# A minibinder against a LytTR-type domain

## The starting design and its site

The starting design was a 77-residue minibinder that laid a strand and a helix against an HTH LytTR-type domain-containing protein from Lactiplantibacillus. All structures and outcomes described here were predicted by computation, and none was measured in an assay.

Target sequence: MHVQLTISETIHQVFVTIHGPQLTPAIKELQRNIEALTNQQFINVFQDCSLIKLPLQSVSRFYTANKRLYCETTTGAYLVHSHLHTLMDQLPPHQFLRISSSEIVRIACVKNFTLTKWGSFQVNLTTGTTTYASRRYTQQIRKAAQL

Starting binder sequence: GRLILSVEKKNGYRIFIIEYTANDGTTTTVTRTYAFVNEEVWNINVSEAEELVKDDPDFGEEDIELLRDIIIIFMMA

The predicted pose of the binder on its target:
Amino acid sequence: MHVQLTISETIHQVFVTIHGPQLTPAIKELQRNIEALTNQQFINVFQDCSLIKLPLQSVSRFYTANKRLYCETTTGAYLVHSHLHTLMDQLPPHQFLRISSSEIVRIACVKNFTLTKWGSFQVNLTTGTTTYASRRYTQQIRKAAQL
Amino acid sequence: GRLILSVEKKNGYRIFIIEYTANDGTTTTVTRTYAFVNEEVWNINVSEAEELVKDDPDFGEEDIELLRDIIIIFMMA
Repeated sequence: MHVQLTISETIHQVFVTIHGPQLTPAIKELQRNIEALTNQQFINVFQDCSLIKLPLQSVSRFYTANKRLYCETTTGAYLVHSHLHTLMDQLPPHQFLRISSSEIVRIACVKNFTLTKWGSFQVNLTTGTTTYASRRYTQQIRKAAQL
Repeated sequence: GRLILSVEKKNGYRIFIIEYTANDGTTTTVTRTYAFVNEEVWNINVSEAEELVKDDPDFGEEDIELLRDIIIIFMMA
């Protein structure tokens, strides 16, 4: 694949066009990745009283512990000055899913689900974290998918 | 028994993997690769999971409904 820059005074805003001989899954994935980069969203978190602005794409989950809300990333956990329900209302619903009373996961980080006879289901993240979803929140899964 | 449901992304394709382990330890794995994910893909994978667990007393009607909801997450991933 070749990438070219075209710079002209007649171009009034930046755009991307993907040219190919036929529509393929690889081209659809490229389109999605480019759209994600151009619509990047951030979250304000705290480390040692310092405000840090993190891209949402770096987040694996949000969880409550010791009455505090944390944002988990590959670089560590960061304090979020919000409550889980307030945060869920502000997050993109197609990117994040509330799976329990105490946890929100980024959908792209879900590796697999394990179901057993015990009634709850285990959620395994690409980060190696294992957590559990509550059946109560399955209706939110359907809303997130808009099916 | 136990179900493990996973999706892999490779070169823009989606690889749906359903692994069933019976209580005697016997494991069955179904792998399907899709160029595009749509409602038909959802229905196929739900049906496959239902067939795998149809005779397993650990999985009732409520668990089948949960499988439908879980497989939606794979379509979003």

The binder's first strand paired with a target strand, with backbone hydrogen bonds from binder L3 and L5 to target L115 and F113, respectively. Alongside it, the binder's second helix set L66, L67, I70, I73 and F74 against a hydrophobic patch that included target L97, F113, L115, F121 and I141. At the rim, binder D63 and D69 formed salt bridges with target R135 and R142. Away from this patch, binder Y13, A35 and F36 gathered around target P25.

Each variant was made from the current lead, the best design up to that point, and compared with it. The starting design held that role first.

## The hydrophobic face of the second helix

The first variant combined I4H, I70K and F74G, and it ranked far worse. Binder I4 had rested on target N112 and T114, I70 on target F113, L115 and F121, and F74 on target F113. The variant could not be placed reliably on the target. Burying a lysine's charge is costly, and glycine both removes packing and destabilizes helices, so either could have contributed, but the effects of the swaps could not be separated.

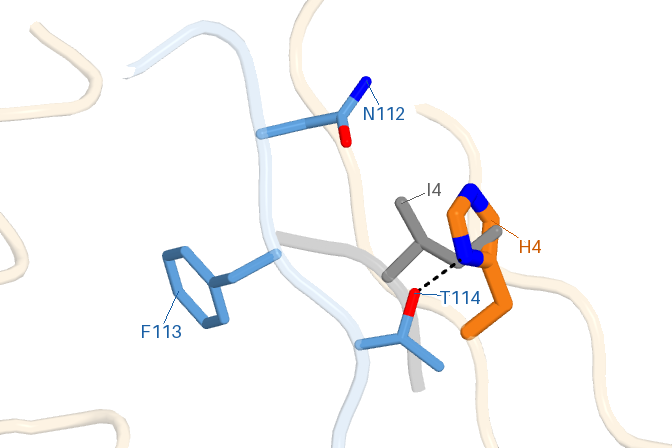
The I4H swap, with the old side chain in gray, the new one in orange, and target N112, F113 and T114 in blue. Here and below, any dashes link polar atoms that lie close in one sampled model; only those that persist from model to model count as bonds in the text.

I73N alone was inferior by the score. The isoleucine had touched target L97, F113 and I141, whereas asparagine retained only L97. A polar amide was probably a poor match for nonpolar side chains, which could not replace its hydrogen bonds to water.

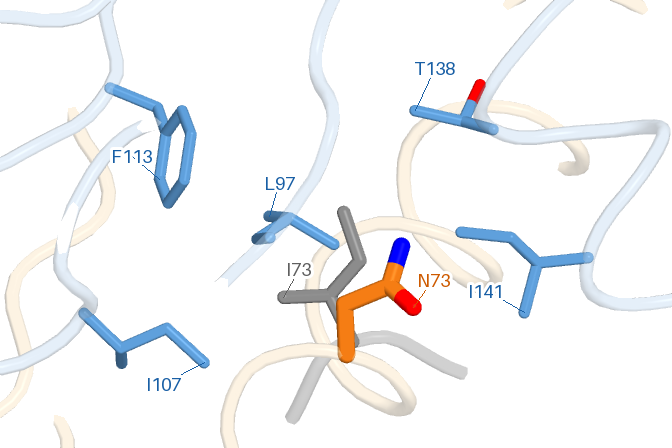
Binder swap I73N among target L97, I107, F113, T138 and I141.

## The binder's strands

With R14N, the design ranked worse. Binder R14, on the second strand, had lain near target R32, and asparagine made no lasting contact with the target. Removing one of a pair of like charges might have been expected to help, so the local contacts did not explain the result.

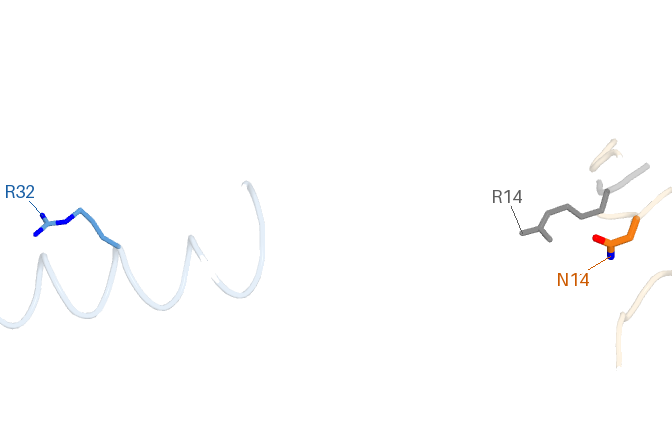
Binder swap R14N, shown with target R32.

The neighboring swap, Y13R, gave a variant predicted to bind more weakly. Tyrosine had leaned on target P25, a common pairing of an aromatic ring with proline. Arginine found no stable partner, and binder F36 also lost its hold on that proline. The lost packing or the added positive charge may have mattered, though neither was established as the cause.

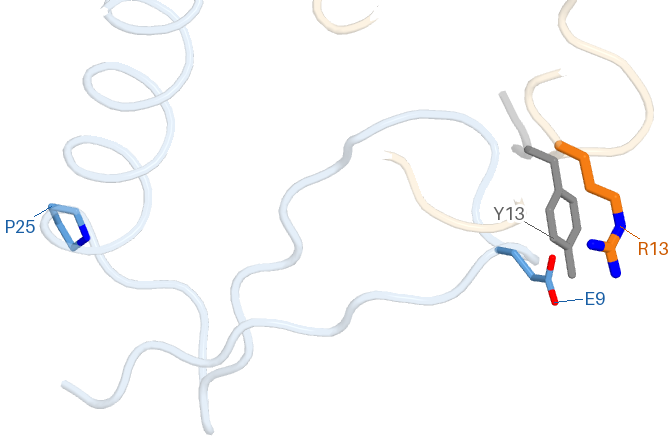
Binder swap Y13R, shown with target E9 and P25.

S6Q left the ranking about where it was. On the binder's first strand, serine had touched target N112, and the longer glutamine reached target K111 as well. Binder L66 meanwhile lost contact with target L115 and R135. The added reach brought no net advantage, and serine was retained.

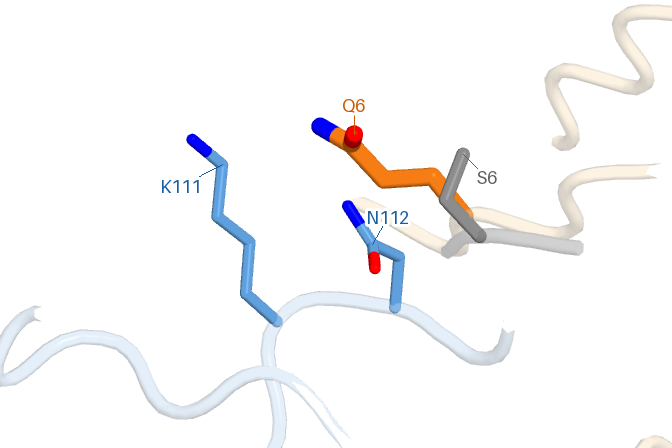
Binder swap S6Q beside target K111 and N112.

## The second helix and the loops

A variant carrying Y13R, E62K and I73T ranked worse. Binder Y13 had contacted target P25, E62 had only grazed target R135, and I73 had sat against target L97, F113 and I141. No dependable model of the new complex emerged. Threonine offered less nonpolar surface and lysine could have repelled the target arginine, but Y13R had already been unfavorable alone, so neither could be blamed separately.

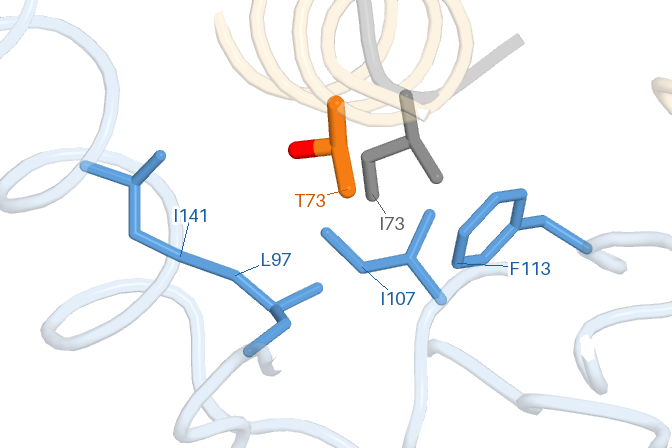
Binder swap I73T, shown with target L97, I107, F113 and I141.

A35L was neither superior nor inferior by the score. The loop alanine had touched target P25, while leucine made no persistent contact. Binder Y13 also left that proline without an evident penalty, which suggested that this outlying contact was dispensable and that its loss alone did not account for the Y13R result.

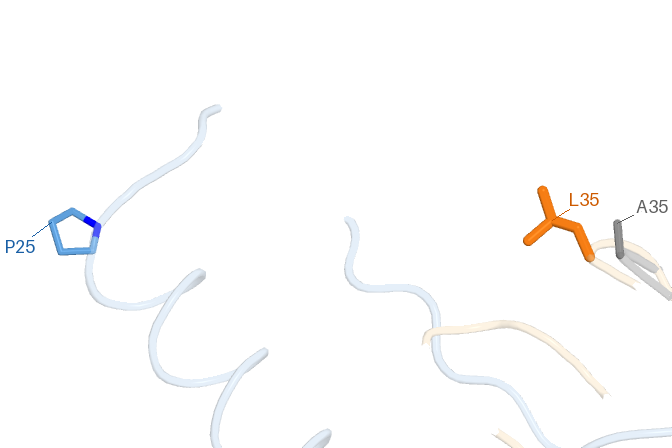
Binder swap A35L, shown with target P25.

At the binder's C terminus, A77L also ranked about level with the current lead. Leucine settled against target I107, which alanine had scarcely reached, but binder M76 came away from target H94 and A144. The helix end may simply have traded one area of packing for another.

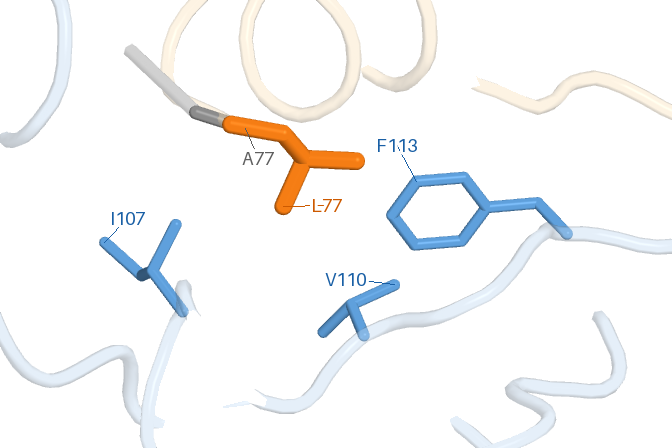
Binder swap A77L near target I107, V110 and F113.

Together, L5Q, I70Y and I72K gave a design predicted to bind far more weakly. Binder L5 had paired through its backbone with target F113, I70 had occupied the middle of the hydrophobic patch, and I72 had touched target I141, A145 and L147. The variant's placement was too uncertain to assign new contacts. Tyrosine may have crowded the patch, or glutamine may have unsettled the binder's strand, but no single swap could be held responsible.

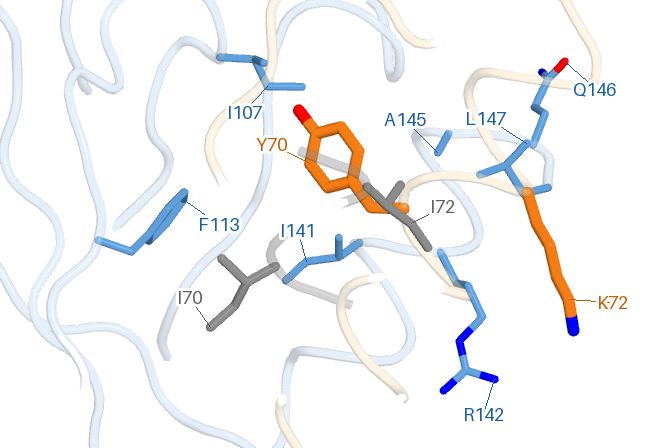
Binder swaps I70Y and I72K, with the variant laid onto the earlier design's pose near target F113, I141, R142, A145 and L147.

D58Y ranked worse, leaving the starting design as the current lead. Both aspartate and tyrosine lay against target K117 from a binder loop. Losing a negative charge beside that lysine was a plausible cost, although no salt bridge had been modelled between them.

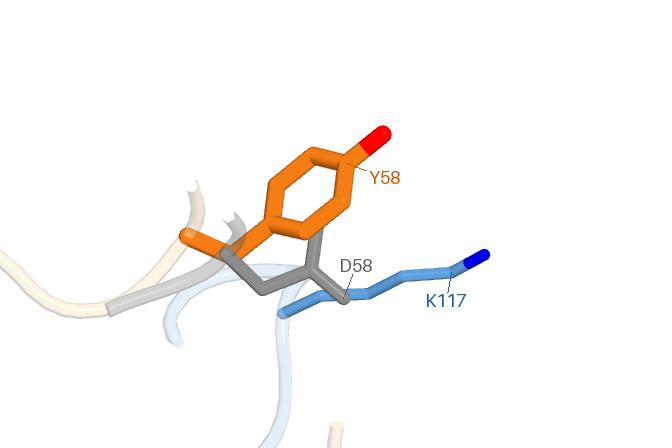
Binder swap D58Y beside target K117.

## Around target F113 and L115

I70L ranked far better and became the current lead. Leucine kept the isoleucine's contacts with target F113, L115 and F121 and also reached target I141. Nearby, binder V7 gained a backbone hydrogen bond with target K111, while binder I73 met target I107 and binder F74 met target V110.

Leucine and isoleucine are the same size, but leucine branches one carbon farther from the backbone and is more readily accommodated in a helix. That difference in shape probably let the helix and strand seat more closely. Because the swap was made alone, the improvement could be assigned to it.

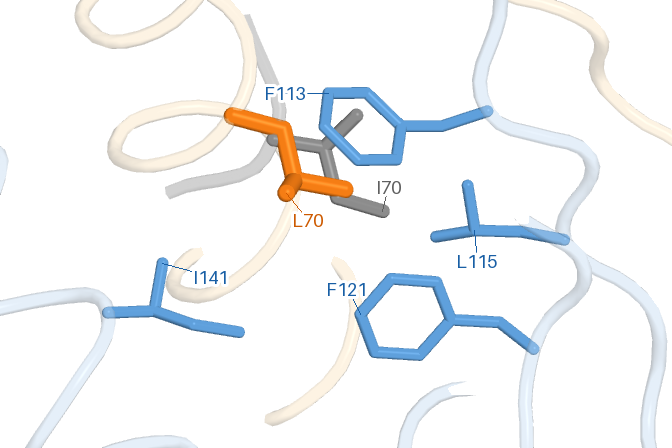
Binder swap I70L among target F113, L115, F121 and I141.

Adding L3V, N45L and I72R produced a variant superior by the score, and all three were carried forward. Binder V3 preserved the backbone hydrogen bond with target L115, and R72 touched target A145 as I72 had. Position 45, in the binder's first helix, had no consistent target contact before or after. Valine's preference for strands may have helped, but the contacts did not explain the gain, and no swap was isolated.

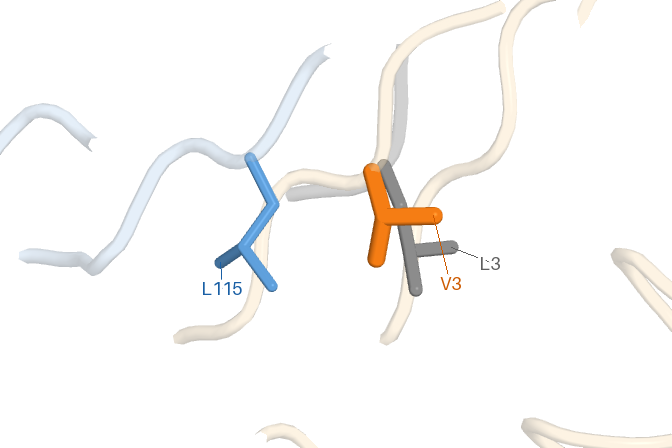
Binder swap L3V beside target L115.

The F74L variant was predicted to bind more tightly and took over as the current lead. Phenylalanine had contacted target V110 and F113, while leucine kept only F113. Elsewhere, binder I73 gained contact with target F113, binder L66 returned to target T138, and binder V7 recovered the hydrogen bond to target K111 that the preceding variant had lost. A smaller side chain that was still hydrophobic apparently left its neighbors room to settle.

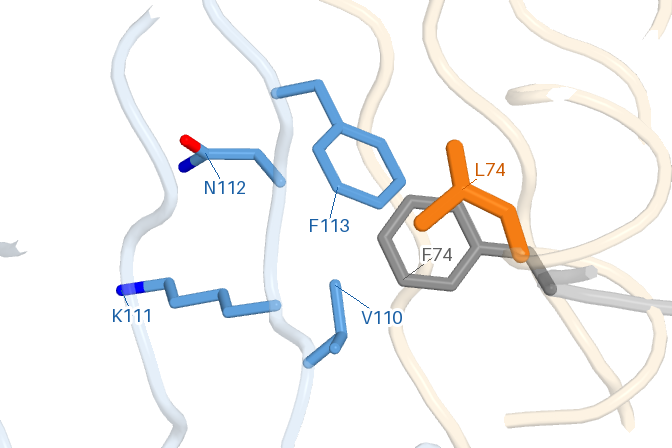
Binder swap F74L along target V110, K111, N112 and F113.

I73F ranked worse. In the current lead, isoleucine touched target L97, I107, F113, A144 and A145. Phenylalanine exchanged the alanines for target V110 and I141, and binder M76 shifted from target H94 and I107 onto those alanines. Taken with I73N, this suggested that the site favored a medium-sized aliphatic side chain over either a polar group or a bulky ring.

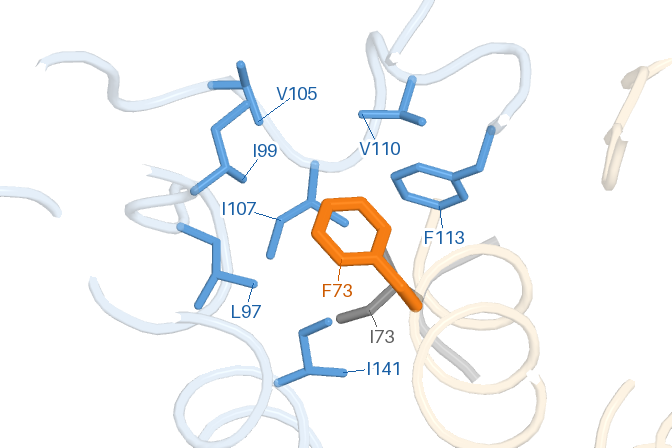
Binder swap I73F among target L97, I107, V110, F113 and I141.

## The rim of the interface

The combination of V3L, D63T and D69F was inferior by the score. Restoring binder L3 left the backbone bond with target L115 intact. Binder T63 made a hydrogen bond to target R135 in place of a salt bridge, and F69 lay against target L97 and R142 without the former charge pairing. Losing the acidic partners of these arginines was a likely cost, though it could not be separated from the reversal at position 3.

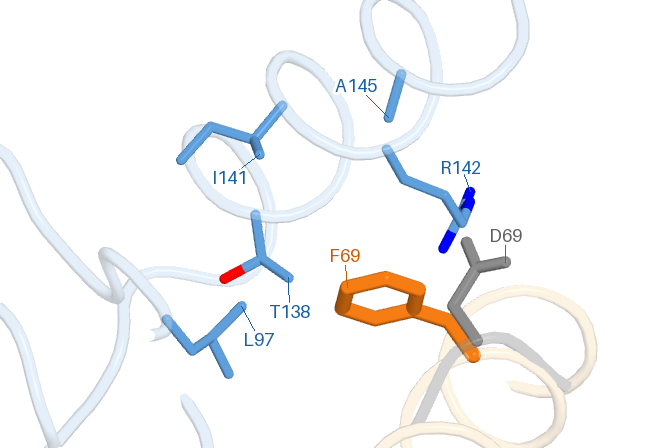
Binder swap D69F, shown with target L97, T138, I141, R142 and A145.

L67M made no appreciable difference to the ranking and was not kept. Leucine had rested against target L115, whereas methionine only brushed it. Close packing from this position therefore seemed less important, perhaps because binder L66 and L70 also covered that target leucine.

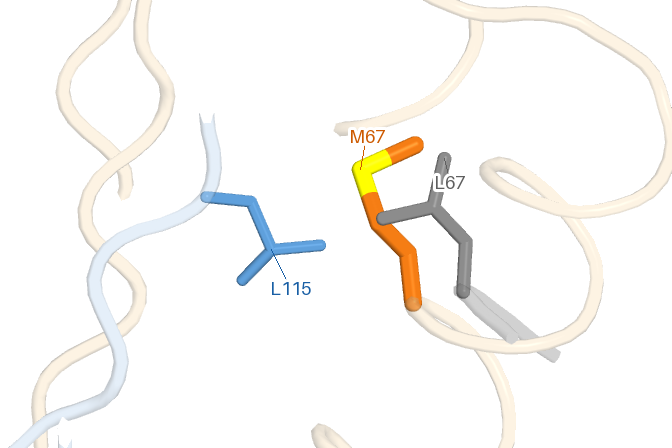
Binder swap L67M beside target L115.

With G1E, the design ranked about the same, and glycine stayed. Either residue made only glancing contact with target L115, T116 and K117, and in the variant binder R2 drew away from target T114 and T116. The glutamate formed no salt bridge with the nearby lysine, possibly because the chain end was mobile.

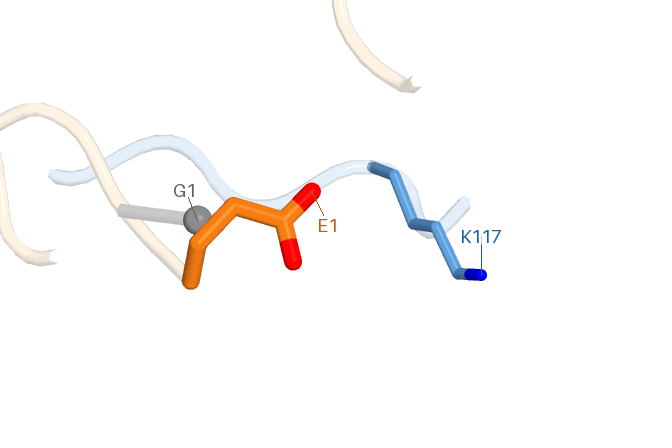
Binder swap G1E near target K117.

## The interface as a whole

The best design overall was the F74L variant, which also carried L3V, N45L, I70L and I72R. It ranked far better than the starting design, and its interface was predicted with confidence.

Final binder sequence: GRVILSVEKKNGYRIFIIEYTANDGTTTTVTRTYAFVNEEVWNILVSEAEELVKDDPDFGEEDIELLRDLIRILMMA

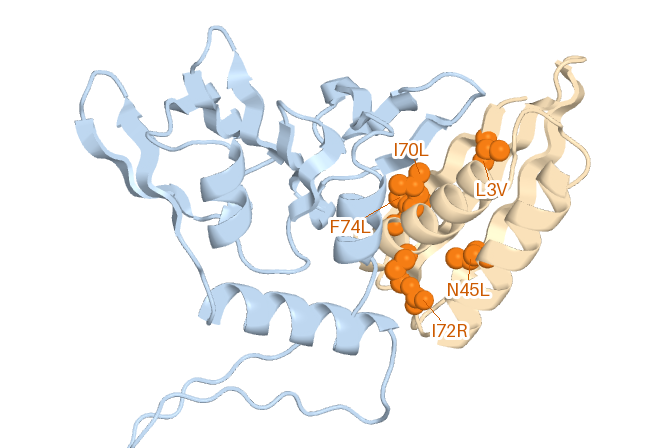
The whole final complex, with the target in pale blue, the binder in pale orange, and the side chains that differ from the start as orange spheres.

The predictions favored a binder that paired a strand with the target and covered the adjoining hydrophobic patch with a helix. Binder positions 3, 5 and 7 bonded to target L115, F113 and K111 through the backbone, a role suited to residues that hold a strand well. On the helix, the clearest preferences were leucine at 70 and 74 and isoleucine at 73, supported by L66, M76 and a more tolerant position 67. At the rim, the favored design placed acidic side chains near basic ones: binder D58 by target K117, D63 by target R135, and E65 and D69 by target R142.

The predictions argued against asparagine or phenylalanine at binder position 73 and tyrosine at 58. Less directly, through combined swaps, they disfavored charged or bulky residues at 70, glycine at 74 and removal of the rim's salt bridges. They also favored keeping binder Y13 and R14, although neither contacted the target steadily in the final model. Longer side chains at the margins brought no predicted benefit, and what this target rewarded most was aliphatic side chains shaped to fit around its F113 and L115.